Target, a short chain dehydrogenase from Bacteroidota (possibly one domain of it): MKSALITGANNSIGFEVARALLKRGYFVFLGSRNLENGLKAVEKLKSDGLTKVEAVQLDVTDEFSIKAAHEH

Starting antibody Fv: VH: QVQLKESGPGLVQPSQTLSLTCTVSGFSITFDSVNWVRQATGRGLEWMGGVSVFDFKEYNSALKSRLTITRDTSKSQVFLKMHSLQSEDTATYYCARAPGTRTSVGNYFVAWGQGTTVTVSS VL: DIQMTQSPASLSASLGETVTIECRASEDIKKFLAWYQQKPGKSPQLLIYNANKLETGVPSRFSGSGSGTQYSLKINSLQSEDVASYFCQHYYSIPPTFGGGTKLELK

Computed backbone of the complex, before any changes:
Amino acid sequence: MKSALITGANNSIGFEVARALLKRGYFVFLGSRNLENGLKAVEKLKSDGLTKVEAVQLDVTDEFSIKAAHEH
Amino acid sequence: QVQLKESGPGLVQPSQTLSLTCTVSGFSITFDSVNWVRQATGRGLEWMGGVSVFDFKEYNSALKSRLTITRDTSKSQVFLKMHSLQSEDTATYYCARAPGTRTSVGNYFVAWGQGTTVTVSS
Amino acid sequence: DIQMTQSPASLSASLGETVTIECRASEDIKKFLAWYQQKPGKSPQLLIYNANKLETGVPSRFSGSGSGTQYSLKINSLQSEDVASYFCQHYYSIPPTFGGGTKLELK
């Protein structure tokens, strides 16, 4: 399974990276300190038909970061 | 059936290091988060920290300087190590699962272990 | 950190009564609130999440309400198995924090 963790997805760069990974078949986790912000970003992506995305609450800033993994 | 079970020593001396293991079944710790919560006898609950997706770790700031949480996904185990124990660390220690994708997300605890009591000798 | 204040600290009630436990957050937690029951000698168990959503398997005599900084847990038609301590907990931000608990006893 291909998966990624993105922080800063509620800004334009992080959000578009999340969208691109979803289109490439990744399952994407959106990490944010404020759960409401993470859920809003997930809702927006799901409304665009990109459904393999979930929020996760992490003690992170809103700066963009990305981690990716490939697990069979 | 989701299960979590804590194990470790029941008695520890002051200044020593506490090592606890949480063994889980019925869910994958690769992506789900497992958290440690403790409760002193007759007192409230204190979230200590947890480990989640991509090995991301969070710690209660009051404990961060002496607390390490790690995991071994191949063994379905999560570990707690806490240095410099004092009498105030006497408590029941729980590991608990926070939810992922089913109904909601966030650091609330849908399944709890039975707890393990740790006494720091006086 | 967000502080959670529970009241009352202890409560005695008779079988069949309706009881209400209050929980106040030091800031708006946007209904990111859970309630737990801890029976004597047992670990906590989730009752309610998102302020008013009943966890699977929890009796319908339990209900939650509230918004902003004020939340309540209500137990209708109290039963003997409801003797426990009850805790609220926010998860709006990190760290999640718990109320001090309410110990419920039968008269």

The site comprised target strand residues, including S3–L5, F29, E54–D59 and K67–A69, and a neighbouring loop and helix spanning R33–L39. Binder residues are marked VH or VL and numbered sequentially along each chain, not by an antibody scheme. All structures and binding effects described here came from computation rather than experiment.

## Step 1: VH V53T

VH V53, in CDR-H2, rested against target F29 and V56. Threonine gave a predicted loss relative to the starting design, and the complex could not be modelled reliably. Swapping a methyl for a hydroxyl probably suited these two nonpolar neighbours poorly.

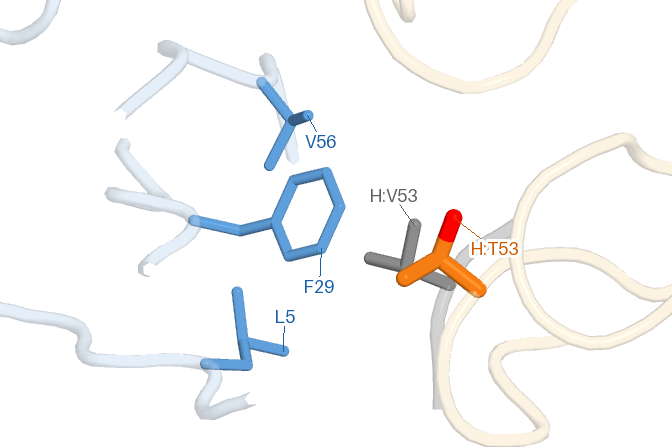
VH V53T beside target L5, F29 and V56, with the old side chain gray, the new one orange and target residues blue. These views use one predicted model apiece and draw its polar contacts as dashes; the text counts only contacts that most of the models share.

## Step 2: VH F56L

VH F56, also in CDR-H2, lay against target L58 and V60. With leucine, predicted binding was about unchanged, and the starting design was retained. Leucine contacted target L5 and L58, while the contact of VH V53 with target V56 and a hydrogen bond from VL Y91 to target Q57 disappeared. The position seemed to accept an aliphatic side chain as well as a ring.

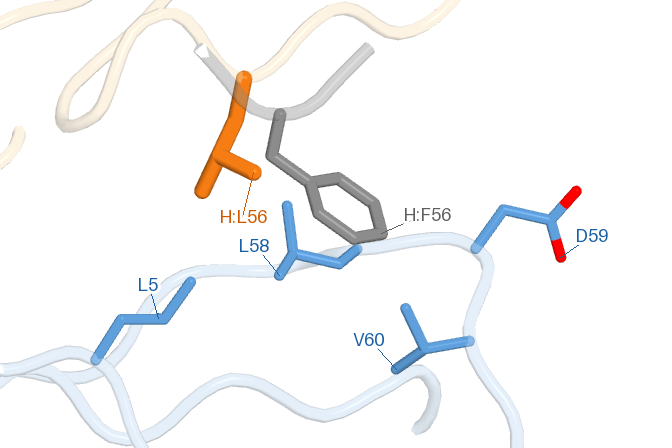
VH F56L with target L5, L58, D59 and V60.

## Step 3: VH T101R

In CDR-H3, VH T101 only grazed target E54. The mutation to arginine produced a predicted loss and left the binding mode uncertain. Although arginine could in principle pair with the glutamate, its long side chain may have been hard to accommodate.

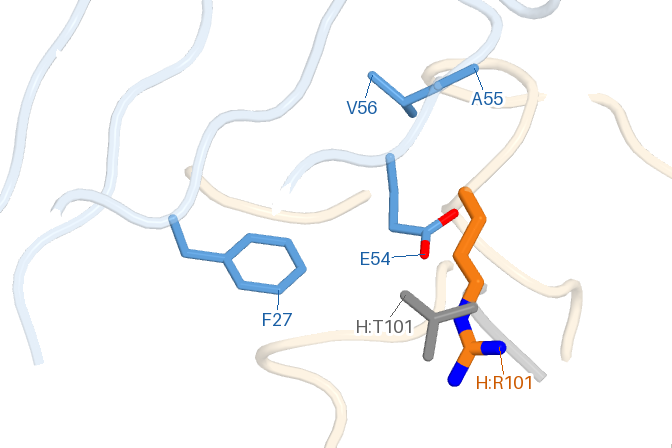
VH T101R, overlaid on the earlier design's pose, with target F27, E54, A55 and V56.

## Step 4: VH V105I

VH V105, in CDR-H3, sat among target L35, L39 and A55. A predicted loss followed its replacement by isoleucine, with no dependable placement of the antibody. As both residues are hydrophobic and β-branched, the space between helix and strand was perhaps too tight for one more carbon.

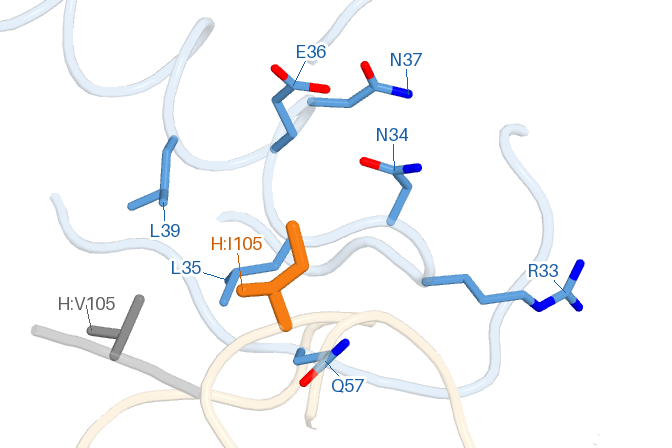
VH V105I, overlaid on the earlier design's pose, with target R33–N37, L39 and Q57.

## Step 5: VH E58S

VH E58, in CDR-H2, contacted target L58 and D59 and hydrogen-bonded to the D59 backbone. Serine brought a predicted gain, and this variant became the running best.

Serine preserved the hydrogen bond and the D59 contact, though not the L58 contact. Elsewhere, VH F56 reached target D59, VL K30 settled against target E36, and VL Y92 formed a main-chain hydrogen bond with target L35. Removing a negative charge beside the target aspartate, while keeping the bond, was the likely benefit.

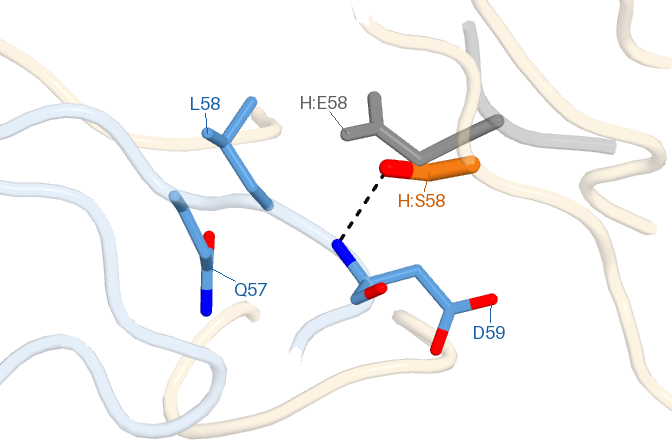
VH E58S with target Q57, L58 and D59.

## Step 6: VL Y92P

VL Y92, in CDR-L3, touched and hydrogen-bonded to target N34, and its backbone bonded to that of target L35. Proline caused a large predicted loss, and no trustworthy pose emerged. Lacking an amide hydrogen and restricting the backbone, proline probably disrupted this bonding as well as removing the tyrosine ring.

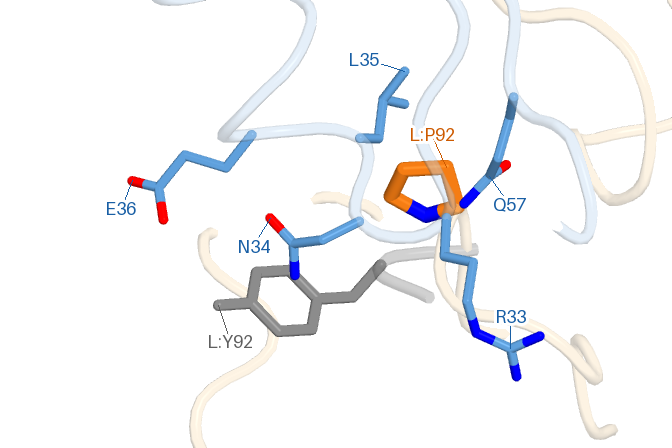
VL Y92P, overlaid on the earlier design's pose, with target R33–E36 and Q57.

## Step 7: VH F54E

The ring of VH F54, in CDR-H2, lay against target S3, A4, L5, F29, K67, A68 and A69. The outcome with glutamate was a predicted loss, without a reliable model of the complex. A carboxylate was presumably a poor substitute on this mostly nonpolar patch, despite the nearby lysine.

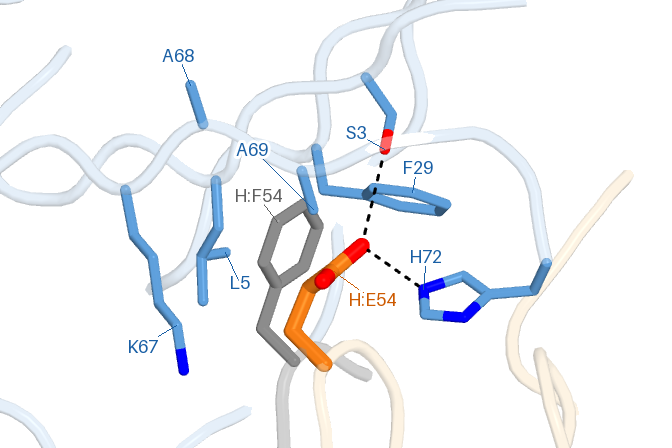
VH F54E with target S3, L5, F29, K67–A69 and H72.

## Step 8: VH G106D

VH G106, in CDR-H3, made only marginal contact with target L35 and Q57. Introducing aspartate led to a predicted loss and an uncertain pose. The loop may have needed glycine's flexibility, or lacked room for a charged group beside the target leucine.

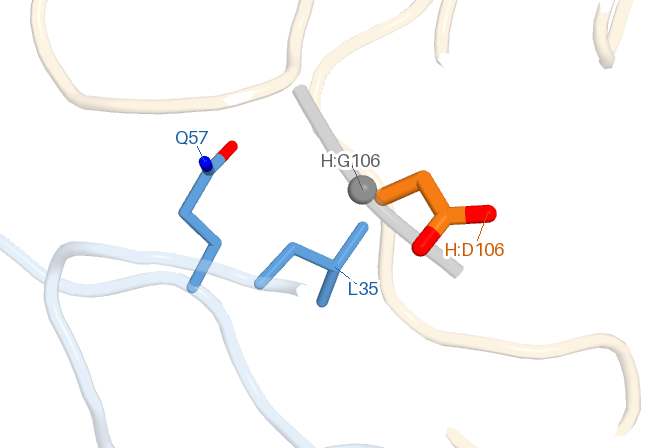
VH G106D with target L35 and Q57.

## Step 9: VH F54Y

This mutation added a hydroxyl to VH F54, which covered target S3–L5, F29 and K67–A69. It resulted in a predicted loss.

Tyrosine hydrogen-bonded to target S3 and to the backbones of S3 and A69. It still rested against A4, L5 and A69, but no longer against F29, K67 or A68. The new bonds apparently did not repay the lost packing, suggesting, together with step 7, that the patch preferred a wholly nonpolar ring.

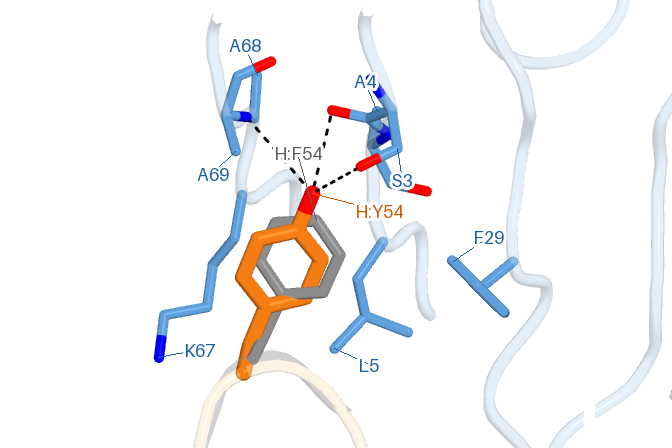
VH F54Y with target S3–L5, F29 and K67–A69.

## Step 10: VH Y59K

VH Y59, in CDR-H2, lay at the fringe of the interface and brushed target D59. Lysine made no appreciable predicted difference and was not carried forward. It too only skimmed the aspartate and formed no salt bridge, which probably explains why the positive charge added nothing.

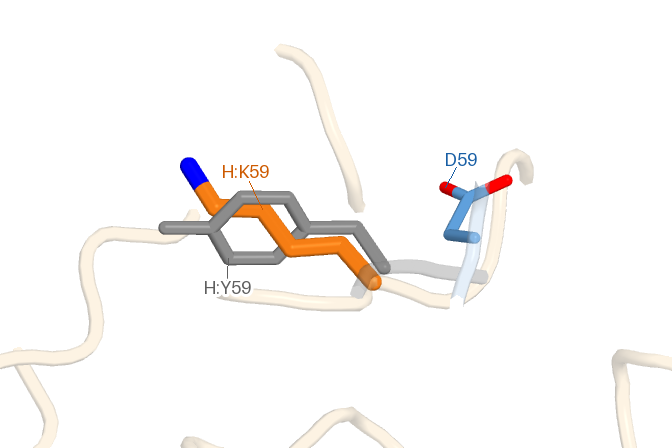
VH Y59K with target D59.

## Step 11: VH Y59D

The same VH tyrosine, in faint contact with target D59, was changed to aspartate. This time there was a predicted loss. Contact remained minimal and did not itself explain the result. Since lysine had been tolerated, longer-range repulsion between the two aspartates was a plausible cause.

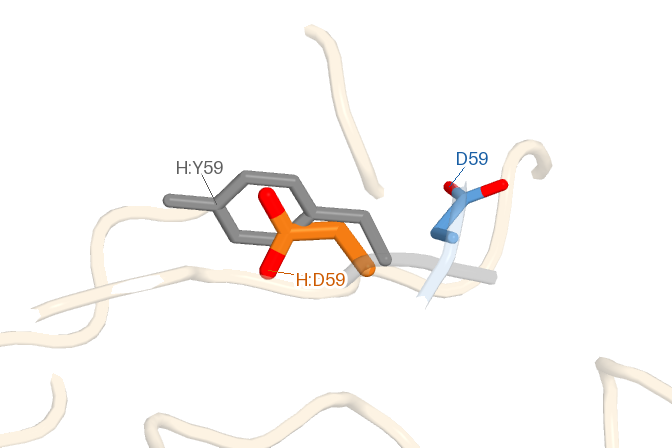
VH Y59D with target D59.

## Step 12: VL I94D

VL I94, in CDR-L3, nestled against target R33, Q57, L58 and D59, and its backbone hydrogen-bonded to R33. Aspartate incurred a large predicted loss, and the antibody could not be placed with confidence. Losing hydrophobic bulk and placing another acid near target D59 probably outweighed any attraction to R33.

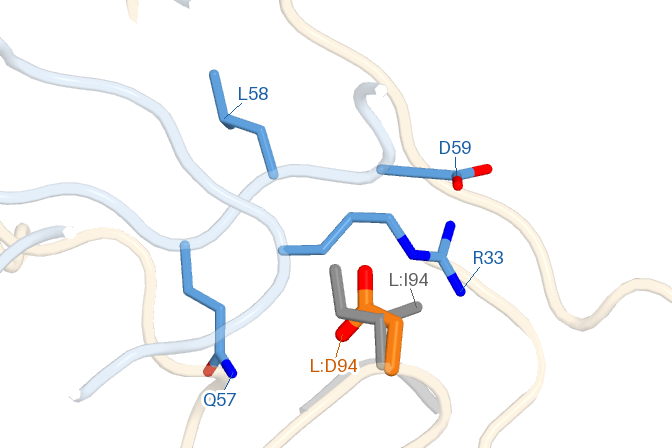
VL I94D, overlaid on the earlier design's pose, with target R33 and Q57–D59.

## Step 13: VH G100Q

VH G100, in CDR-H3, scarcely reached target F29. Glutamine yielded a large predicted gain and joined VH E58S in the running best.

The new residue lay against target F29 and V56 and hydrogen-bonded to E54 and the A55 backbone. It appeared to fill a vacant space, with methylenes suited to the nonpolar residues and an amide suited to the polar groups of the strand.

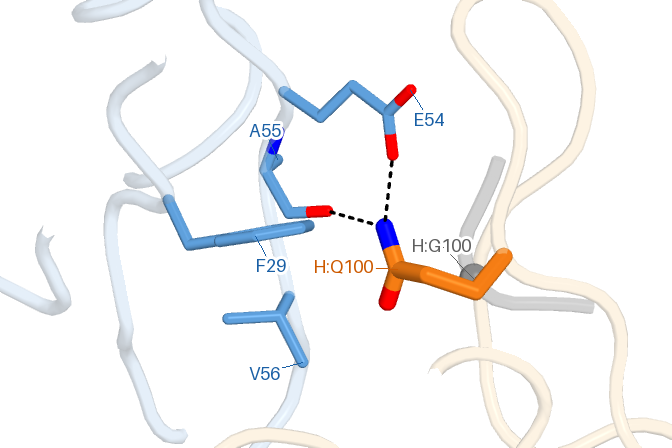
VH G100Q with target F29, E54, A55 and V56.

## Step 14: VH N107M

VH N107, in CDR-H3, leaned on target Q57 and bonded to it through its own backbone. A predicted gain came with methionine, which was added to the running best.

The backbone hydrogen bond persisted, but the packing against Q57 was gone, and VL I94 lost contact with target L58. These contacts did not account for the improvement.

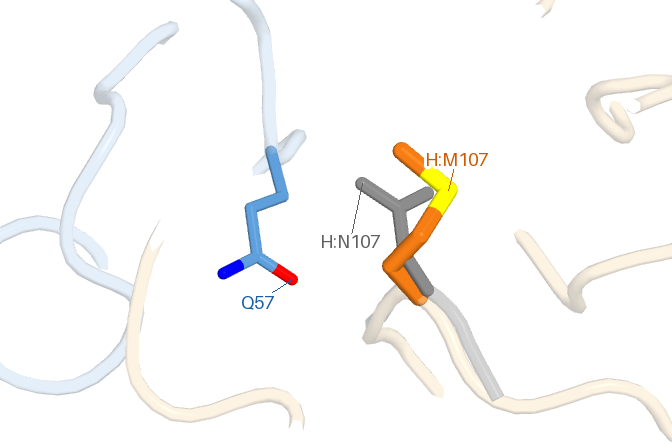
VH N107M with target Q57.

## Step 15: VH T101G

VH T101 still had only a glancing contact with target E54. Glycine was about neutral for predicted binding, so the running best stood. Its backbone formed a hydrogen bond to target E54. Taken with step 3, this suggested that the threonine side chain was dispensable but a long, charged one was unwelcome.

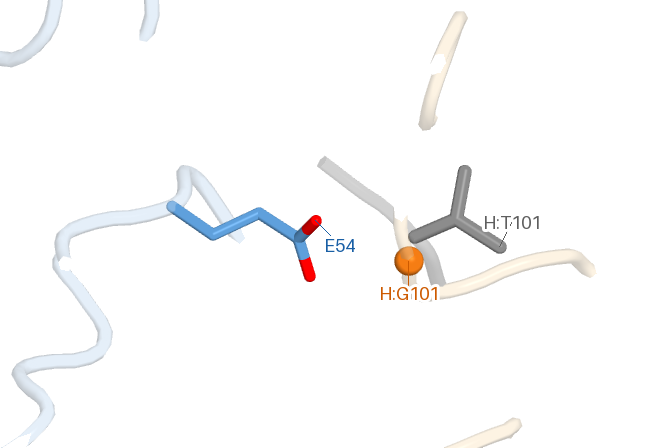
VH T101G with target E54.

## Final design

The best design overall was VH E58S+G100Q+N107M: VH: QVQLKESGPGLVQPSQTLSLTCTVSGFSITFDSVNWVRQATGRGLEWMGGVSVFDFKSYNSALKSRLTITRDTSKSQVFLKMHSLQSEDTATYYCARAPQTRTSVGMYFVAWGQGTTVTVSS VL: DIQMTQSPASLSASLGETVTIECRASEDIKKFLAWYQQKPGKSPQLLIYNANKLETGVPSRFSGSGSGTQYSLKINSLQSEDVASYFCQHYYSIPPTFGGGTKLELK

It showed a large predicted gain over the start, with a confidently modelled interface. That interface also included salt bridges from framework residue VH K64 to target D59 and from VL K30 to target E36.

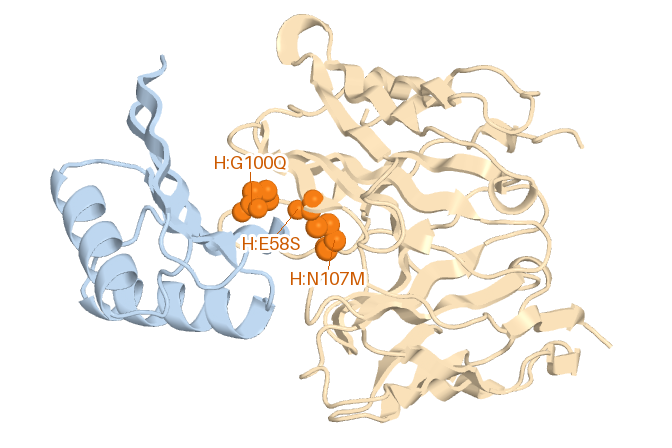
The whole final complex, with the target pale blue, the binder pale orange and the side chains that differ from the start as orange spheres.

## What the predictions favored

On the target's nonpolar strand surface, the predictions favored phenylalanine at VH 54, valine at VH 53, and phenylalanine or leucine at VH 56. Glutamine at VH 100, combining packing with hydrogen bonds, gave the largest predicted gain. Serine suited VH 58, beside target D59, and methionine was preferred at VH 107 for unclear reasons. Near target R33–L35 and Q57, the predictions favored keeping the backbone bonding of VL Y92 and the hydrophobic bulk of VL I94.

They disfavored acids near target D59 (VH 58, VH 59 and VL 94), polar groups at VH 53 and 54, and proline at VL 92. The larger residues tried at VH 101, 105 and 106 were also predicted to weaken binding, so these CDR-H3 positions appeared best kept compact.